The target is a CRM domain-containing protein from a Candidatus Bathyarchaeota archaeon.

Target sequence: MLKLWRTLPYSIKRQEKTVLTPKMKRRIKIALSTENPTVHIGKEGVTAQIIGEVAKQLEAREMIKAKILKTALHETEAKTIATTIAEQTEAELIDVRGHTFLLFKSKKKQ

Starting nanobody, numbered sequentially along the chain: DVQLQASGGGSVQAGGSLRLSCVASQNLSSSDLMGWYRQVPGSQRERVALISDDYLPYAGSVEGRFTISRDNAKNSIYLQMNNLKPEDSAVYYCRAFVDRSYWGQGTQVTVSS

A model of the two together, with the target as the first chain:
């Protein structure tokens, strides 16, 4: 198929399906509003084991809710933990509220 | 208030298929979130599949065996369940979110081994 562009603007290549609209994020928040967290981050913080578990759950369910236990917050803010996990699992961070956060990653074609 | 009526449940042997239907009592926007959840006694409701026109590429398929669909003209959503297993036995609830969550009363699915 012919390319729609001759050259991408200076540095930006448009990423397919990686940018969620505000409406899509709201729908994900609504979907997860009735669910309990399925991952708990404890005093060891962001470990390889946690990253693996989050990645596994995102592959199976595409969206999840995680909880950060008080012991994980001793030296690190909730947003920093949530952002780190989202980055390392290549997931979209949908919301951080209190000690919980929501992740989304589509791995399935429709 | 929106009323949701789920139907299509029943008893089936493992490997069989069922199609659940959920009809809303009022016209809903095609962009409203709808979906299916299931619950066994003593457990929390589990998300099975969600659908919205604006919500792509979400697919709530259970191991490729379930497919959600929507018929806007009939204010209905459906859940096609193939290759059913005993662990799929549960009460299946439909949900619609308009201004808040509305839930149907559920339809029982029982899969015999």

All structures and binding effects described here were computed, and none was measured in the laboratory.

## R95F

In the binder's CDR3, R95 lay against target I30 and hydrogen-bonded to its backbone. The prediction for R95F was weaker binding than the starting design, and no reliable pose emerged. Phenylalanine can cover a hydrophobic surface but cannot donate that hydrogen bond, which probably mattered.

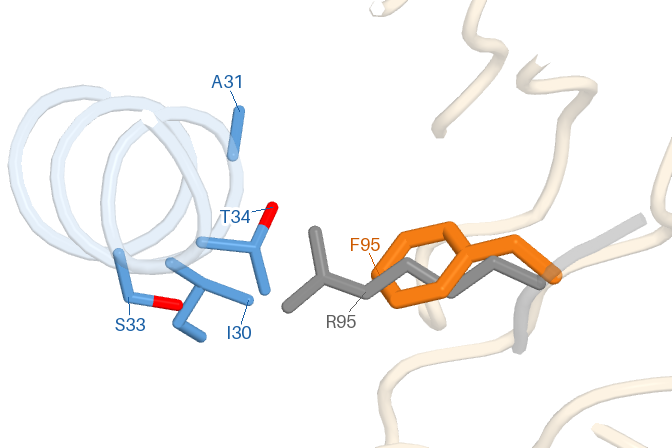
R95F laid onto the earlier pose near I30 and A31, with the old side chain gray, the new one orange and target residues blue. Only one of the repeated predictions is pictured each time, with dashes for its possible hydrogen bonds; the text follows the consensus of the predictions, so the two can differ.

## P57A

Binder P57, in CDR2, rested on F104 in a target strand. The P57A substitution was predicted to reduce affinity, and the binder could not be placed with confidence. Alanine may have supplied too little surface for the aromatic ring while offering no polar contact in exchange.

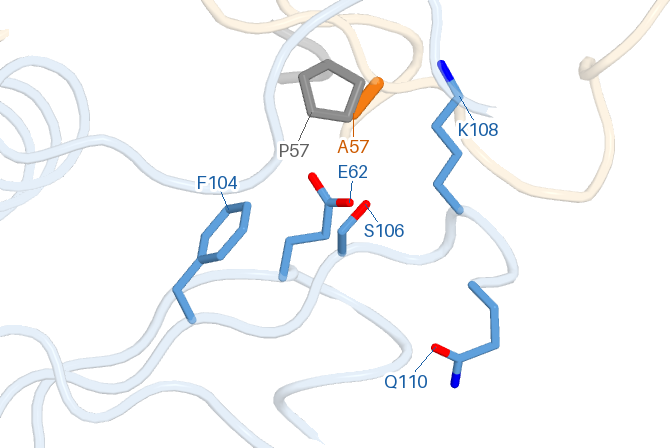
P57A, with target E62, F104 and S106.

## D32N and D54S

Binder D32 in CDR1 only grazed target R27, while D54 in CDR2 formed a salt bridge with target K23. Of the starting design and the D32N/D54S variant, the starting design was the better predicted binder. The variant had no dependable pose. Removing two acids near basic target residues may have hurt, but their effects could not be separated.

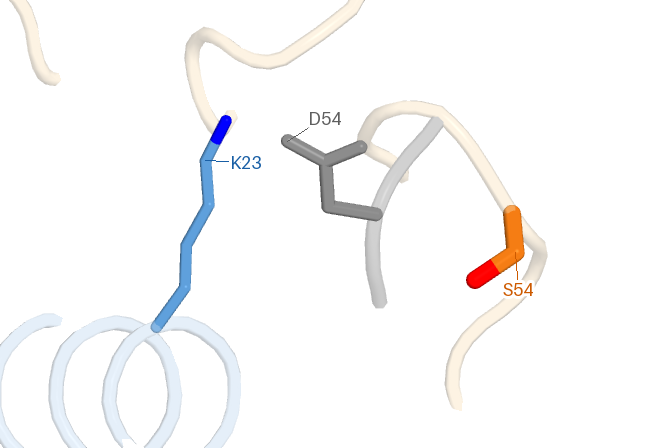
D54S laid onto the earlier pose beside target K23.

## Y55H

Y55 in the binder's CDR2 leaned on R27 and I28 of a target helix. Y55H strengthened the predicted interaction and was carried forward. The histidine itself only brushed target M24, but binder R95 gained a hydrogen bond to the target A31 backbone, and binder W103 met target T34. The smaller ring may have let the rest of the nanobody seat better.

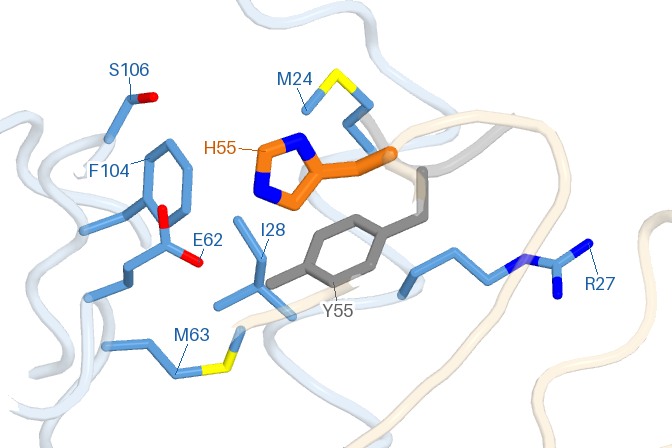
Y55H, with target M24, R27 and I28.

## D32G

In the best design so far, binder D32 had no persistent target contact. Given D32G, the binder was expected to bind better, and the substitution was kept.

Glycine hardly touched target R27, but CDR2 gained contacts: D53 formed a salt bridge with R27, H55 met target K23 and L56 met target I28. Binder S31, L50 and D54 each gave up a contact. Glycine's small size or backbone freedom probably allowed this rearrangement.

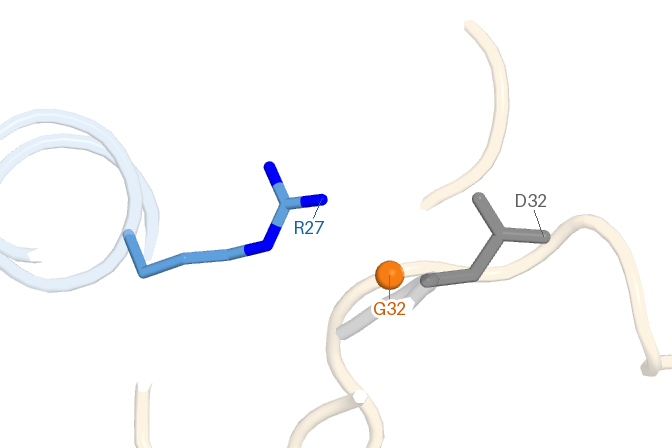
D32G beside target R27.

## L56E

Binder L56 now sat against target R27 and I28. For L56E, the computed result was much weaker binding. The pose moved, leaving the glutamate only a glancing contact with target K108. Binder E63 gained a salt bridge to target K107, but binder R47, H55 and R95 lost packing. A carboxylate was probably a poor replacement for leucine against the greasy I28.

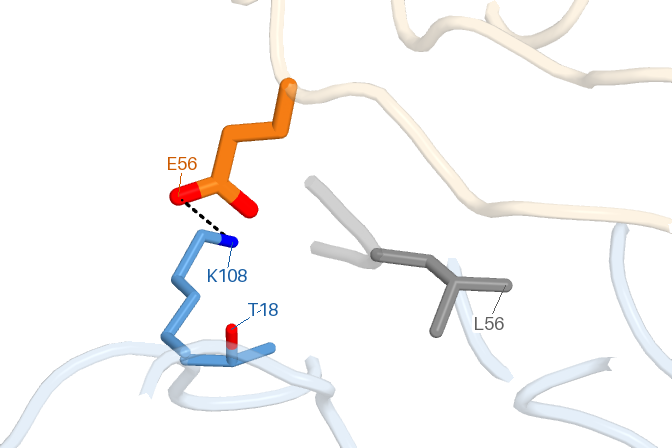
L56E near target T18 and K108, with the old binder laid onto the new pose.

## S52I and A59M

In the binder's CDR2, S52 just reached target R27, and A59 had no lasting contact. Together, S52I and A59M were predicted to raise affinity, and both were retained.

In a shifted pose, I52 nestled among target M24, R27, I28 and M63, and its backbone hydrogen-bonded to R27. M59 only skimmed target E62. Binder Y58 gained contact with target F104, while D53 lost its salt bridge. Filling a largely hydrophobic patch with isoleucine is the likelier explanation, although the pair was tested together.

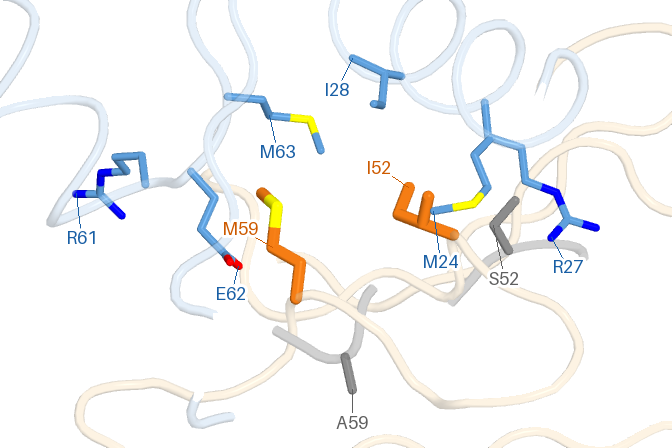
S52I and A59M near target M24, R27, I28, E62 and M63, with the old binder laid onto the new pose.

## L33I and M59A

Binder L33 in CDR1 covered target R27, I30 and A31, while M59 lay at the fringe by target E62. The best design so far was predicted to bind better than the L33I/M59A variant.

I33 no longer reached A31, and A59 remained peripheral. Binder G32 and R95 lost hydrogen bonds, and binder E46 lost its salt bridge to target R61. Branching nearer the backbone may fit this helix face less well, though M59A could share the blame.

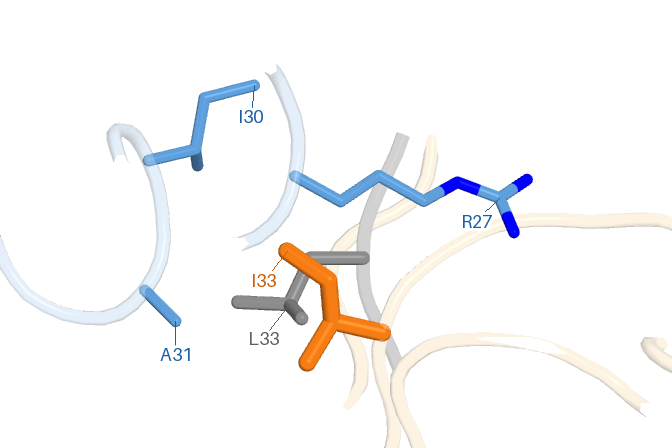
L33I, with target R27, I30 and A31.

## F97S

F97 in the binder's CDR3 lay over target I30. The effect of F97S was to weaken the modelled interaction. Serine scarcely reached I30, and binder Y58 left target F104, although binder G60 gained a backbone hydrogen bond to target E62. A small polar side chain probably left too much of I30 uncovered.

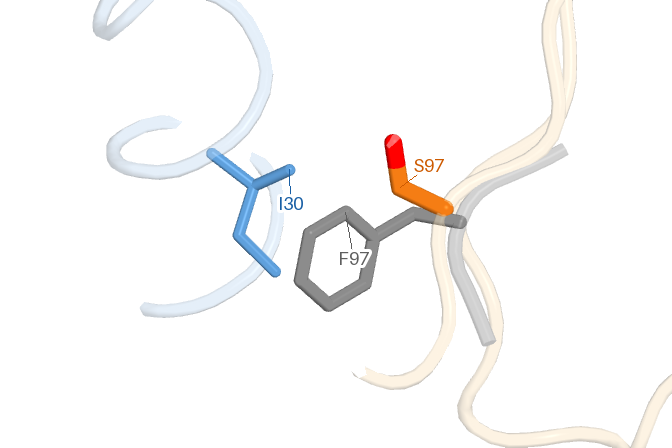
F97S beside target I30.

## L50D and D54W

In CDR2, binder L50 touched target M63, and D54 formed salt bridges with target K23 and R27. With L50D and D54W, the binder was expected to bind far worse, and no trustworthy pose was found. Either a charge against methionine or a bulky ring in place of the salt bridges could have been responsible.

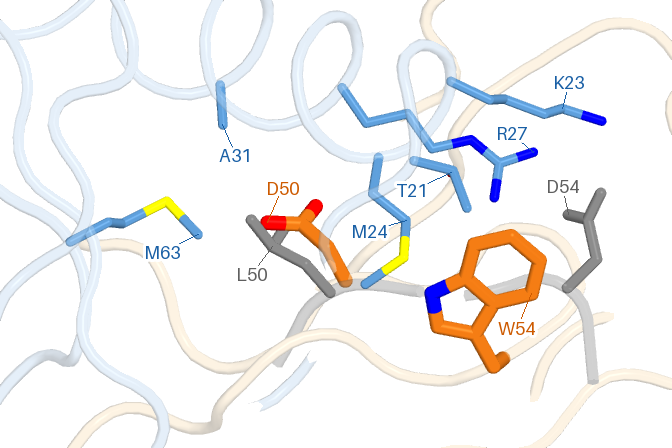
L50D and D54W laid onto the earlier pose near target K23, R27 and M63.

## I52L and M59A

Binder I52 occupied the patch formed by target M24, R27, I28 and M63, while M59 grazed target E62. The prediction for I52L with M59A was a large loss of binding, without a credible pose. Leucine is as hydrophobic as isoleucine, so shape may matter here, but M59A was again a possible contributor.

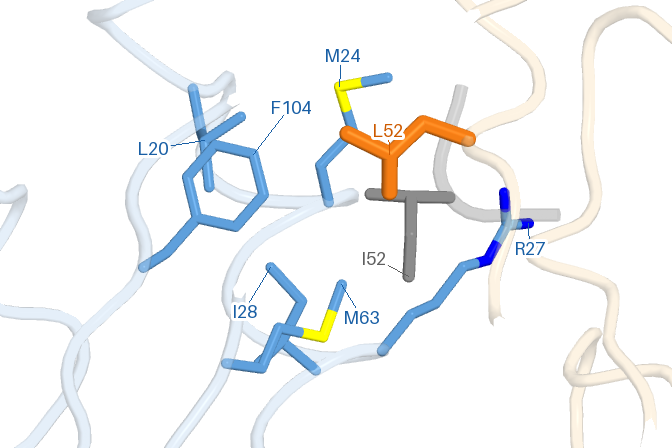
I52L, with target M24, R27, I28 and M63.

## S31G

Binder S31 in CDR1 hydrogen-bonded through its backbone to target R27. The S31G substitution sharply reduced predicted affinity and left the pose uncertain. Glycine can make the same backbone bond, so the contacts alone do not explain this. A second glycine next to G32 may have made the loop too flexible.

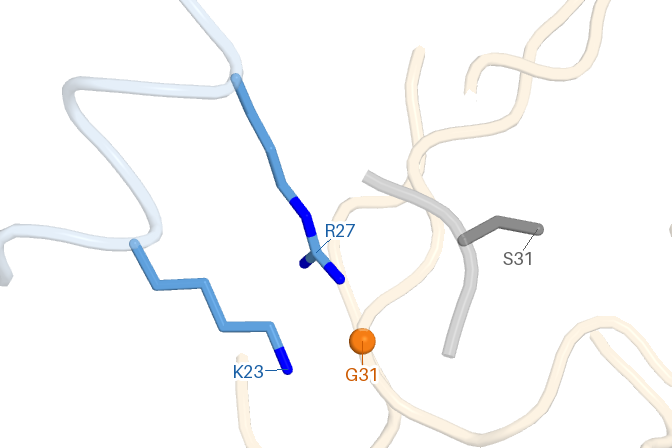
S31G laid onto the earlier pose near target K23 and R27.

## D54Y and F97M

Binder D54 paired with target K23 and R27, and F97 covered target I30. Between the best design so far and the D54Y/F97M variant, the prediction favored the former.

Y54 made only slight contact with R27. M97 still lay against I30, but binder L33 and R95 lost contacts with that residue. Either the uncompensated loss of salt bridges or a looser fit around I30 could account for the result.

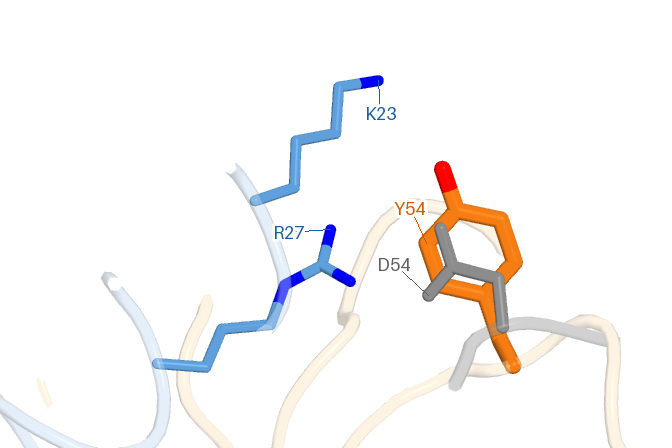
D54Y, with target K23 and R27.

## D54P and P57S

Binder D54 still held its salt bridges to target K23 and R27, whereas P57 no longer had a consistent contact. D54P with P57S greatly strengthened the predicted interaction, and both were carried forward.

The pose shifted, with P54 settling against target M24 and S57 hydrogen-bonding to target E62. Binder H55 also bonded to E62 and met target F104, while the D53 backbone bonded to R27. Some contacts went, including those of binder E46 with target R61 and binder L50 with target M63.

Moving the proline probably reshaped CDR2, though neither substitution can be credited alone. The D54 salt bridges were evidently dispensable in this arrangement.

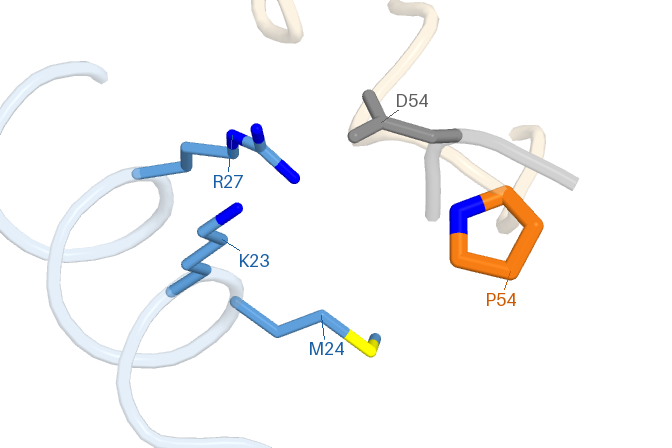
D54P, with target K23, M24 and R27.

## I52V and Y58D

Binder I52 now contacted target R27, I28 and M63, and the Y58 backbone hydrogen-bonded to target K107. Given I52V and Y58D, the binder was expected to bind much less well.

In an altered pose, V52 touched target M24 and R27 but missed I28 and M63, and D58 made no stable contact. Binder D53 and H55 lost hydrogen bonds, and P54 left M24. Valine may have been too short for the patch, although losing the tyrosine could also have unsettled CDR2.

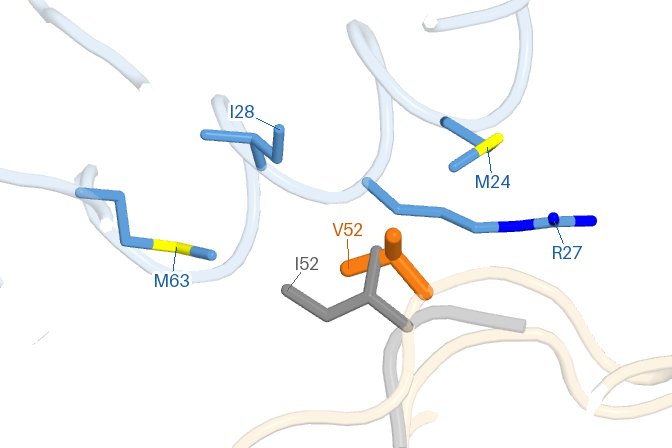
I52V, with target M24, R27, I28 and M63.

## L33Q

Binder L33 still lay across target R27, I30 and A31. For L33Q, the computed result was far weaker binding. Glutamine stayed against I30 and A31 and even added a hydrogen bond to the R27 backbone, while binder P54 lost target M24. The new bond probably did not repay the cost of burying a polar amide on a hydrophobic surface.

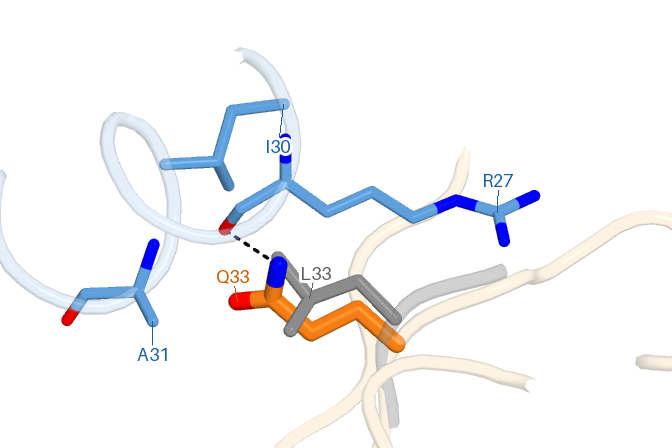
L33Q, with target R27, I30 and A31.

## G32W and S57D

Binder G32 lightly touched target R27, and S57 hydrogen-bonded to target E62. The G32W and S57D substitutions were predicted to cut affinity severely.

Tryptophan added no real contact. D57 lay against target E62 and M63 and bonded to the E62 backbone, but this brought two negative charges together. Binder L33, R47 and P54 each lost a contact. Repulsion is a plausible cause, as is the loss of glycine's freedom in CDR1.

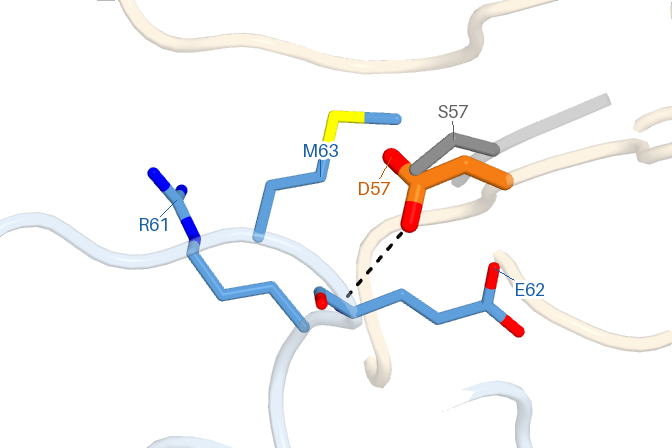
S57D, with target R61, E62 and M63.

## I52A

Binder I52 spanned target R27, I28 and M63. Compared with the I52A variant, the best design so far was by far the better predicted binder. The variant could not be placed reliably. This substitution isolated position 52, and it suggests that the hydrophobic bulk of isoleucine anchors CDR2.

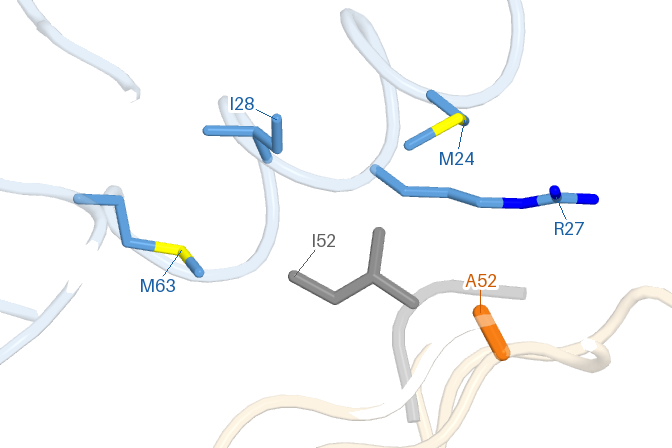
I52A laid onto the earlier pose near target M24, R27, I28 and M63.

## L56V and S57I

Binder L56 by now only brushed target E62, to which S57 hydrogen-bonded. L56V with S57I weakened the predicted interaction.

V56 stayed marginal, and I57 pressed against target E62 and M63 without the hydrogen bond. Binder L33 and P54 lost packing, and Y58 lost its bond to target K107. A small hydroxyl probably suits E62 better than a branched hydrocarbon, though L56V may have contributed.

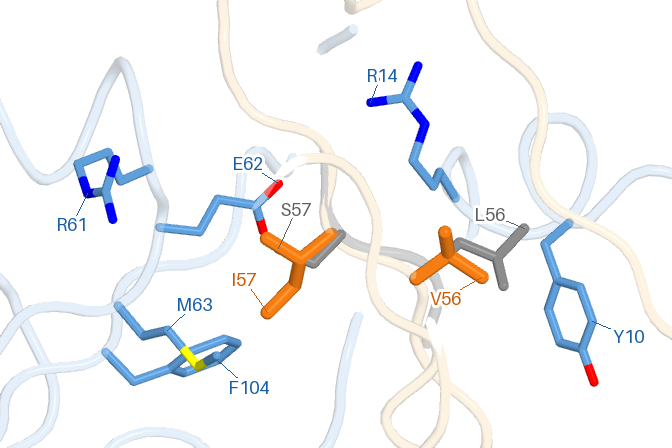
L56V and S57I near target E62, M63 and F104, with the old binder laid onto the new pose.

## What the target wants

The best design overall was the D54P/P57S variant, carrying D32G, S52I, D54P, Y55H, P57S and A59M. It had a confidently modelled interface and was predicted to bind far better than the starting nanobody.

Final sequence: DVQLQASGGGSVQAGGSLRLSCVASQNLSSSGLMGWYRQVPGSQRERVALIIDPHLSYMGSVEGRFTISRDNAKNSIYLQMNNLKPEDSAVYYCRAFVDRSYWGQGTQVTVSS

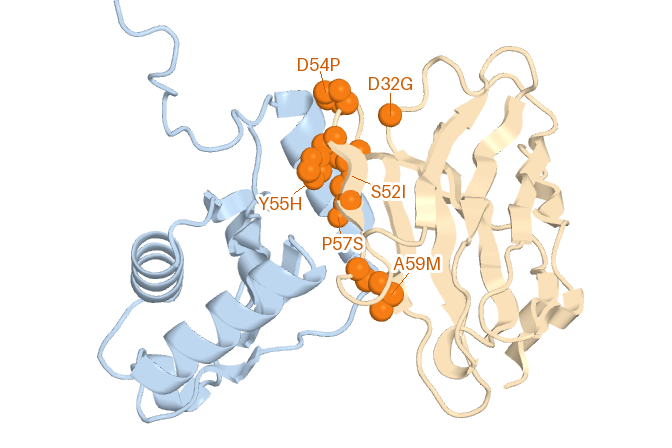
The final complex, with the target pale blue, the binder pale orange and the side chains that differ from the start as orange spheres.

The predictions favor well-fitted hydrophobic cover for the target's helical face from M24 to A31. On the binder, that means isoleucine at 52 reaching R27, I28 and M63, leucine at 33 over I30 and A31, and phenylalanine at 97 over I30. Proline at 54, against M24, was favored together with serine at 57. In CDR1, the preference was for glycine at 32 with serine kept at 31.

Around that core, the predictions favor polar partners. Binder R95 bonded to the backbone of target I30 and A31, and binder H55 and S57 to target E62. The framework also contributed in the model, though these positions were never varied: binder R47 engaged target E35 and the backbone of R61 and M63, binder Q44 met target N36, and binder E63 paired with target K107.

The predictions argue against shrinking binder residues 52 or 97, making 33 polar, or removing the hydrogen-bond donor at 95. An acid at 56 fared badly when that position faced target I28. With less certainty, because they came in pairs, the substitutions to avoid also include leucine or valine at 52, large aromatics at 32 or 54, and an acid or branched hydrophobe at 57 beside target E62.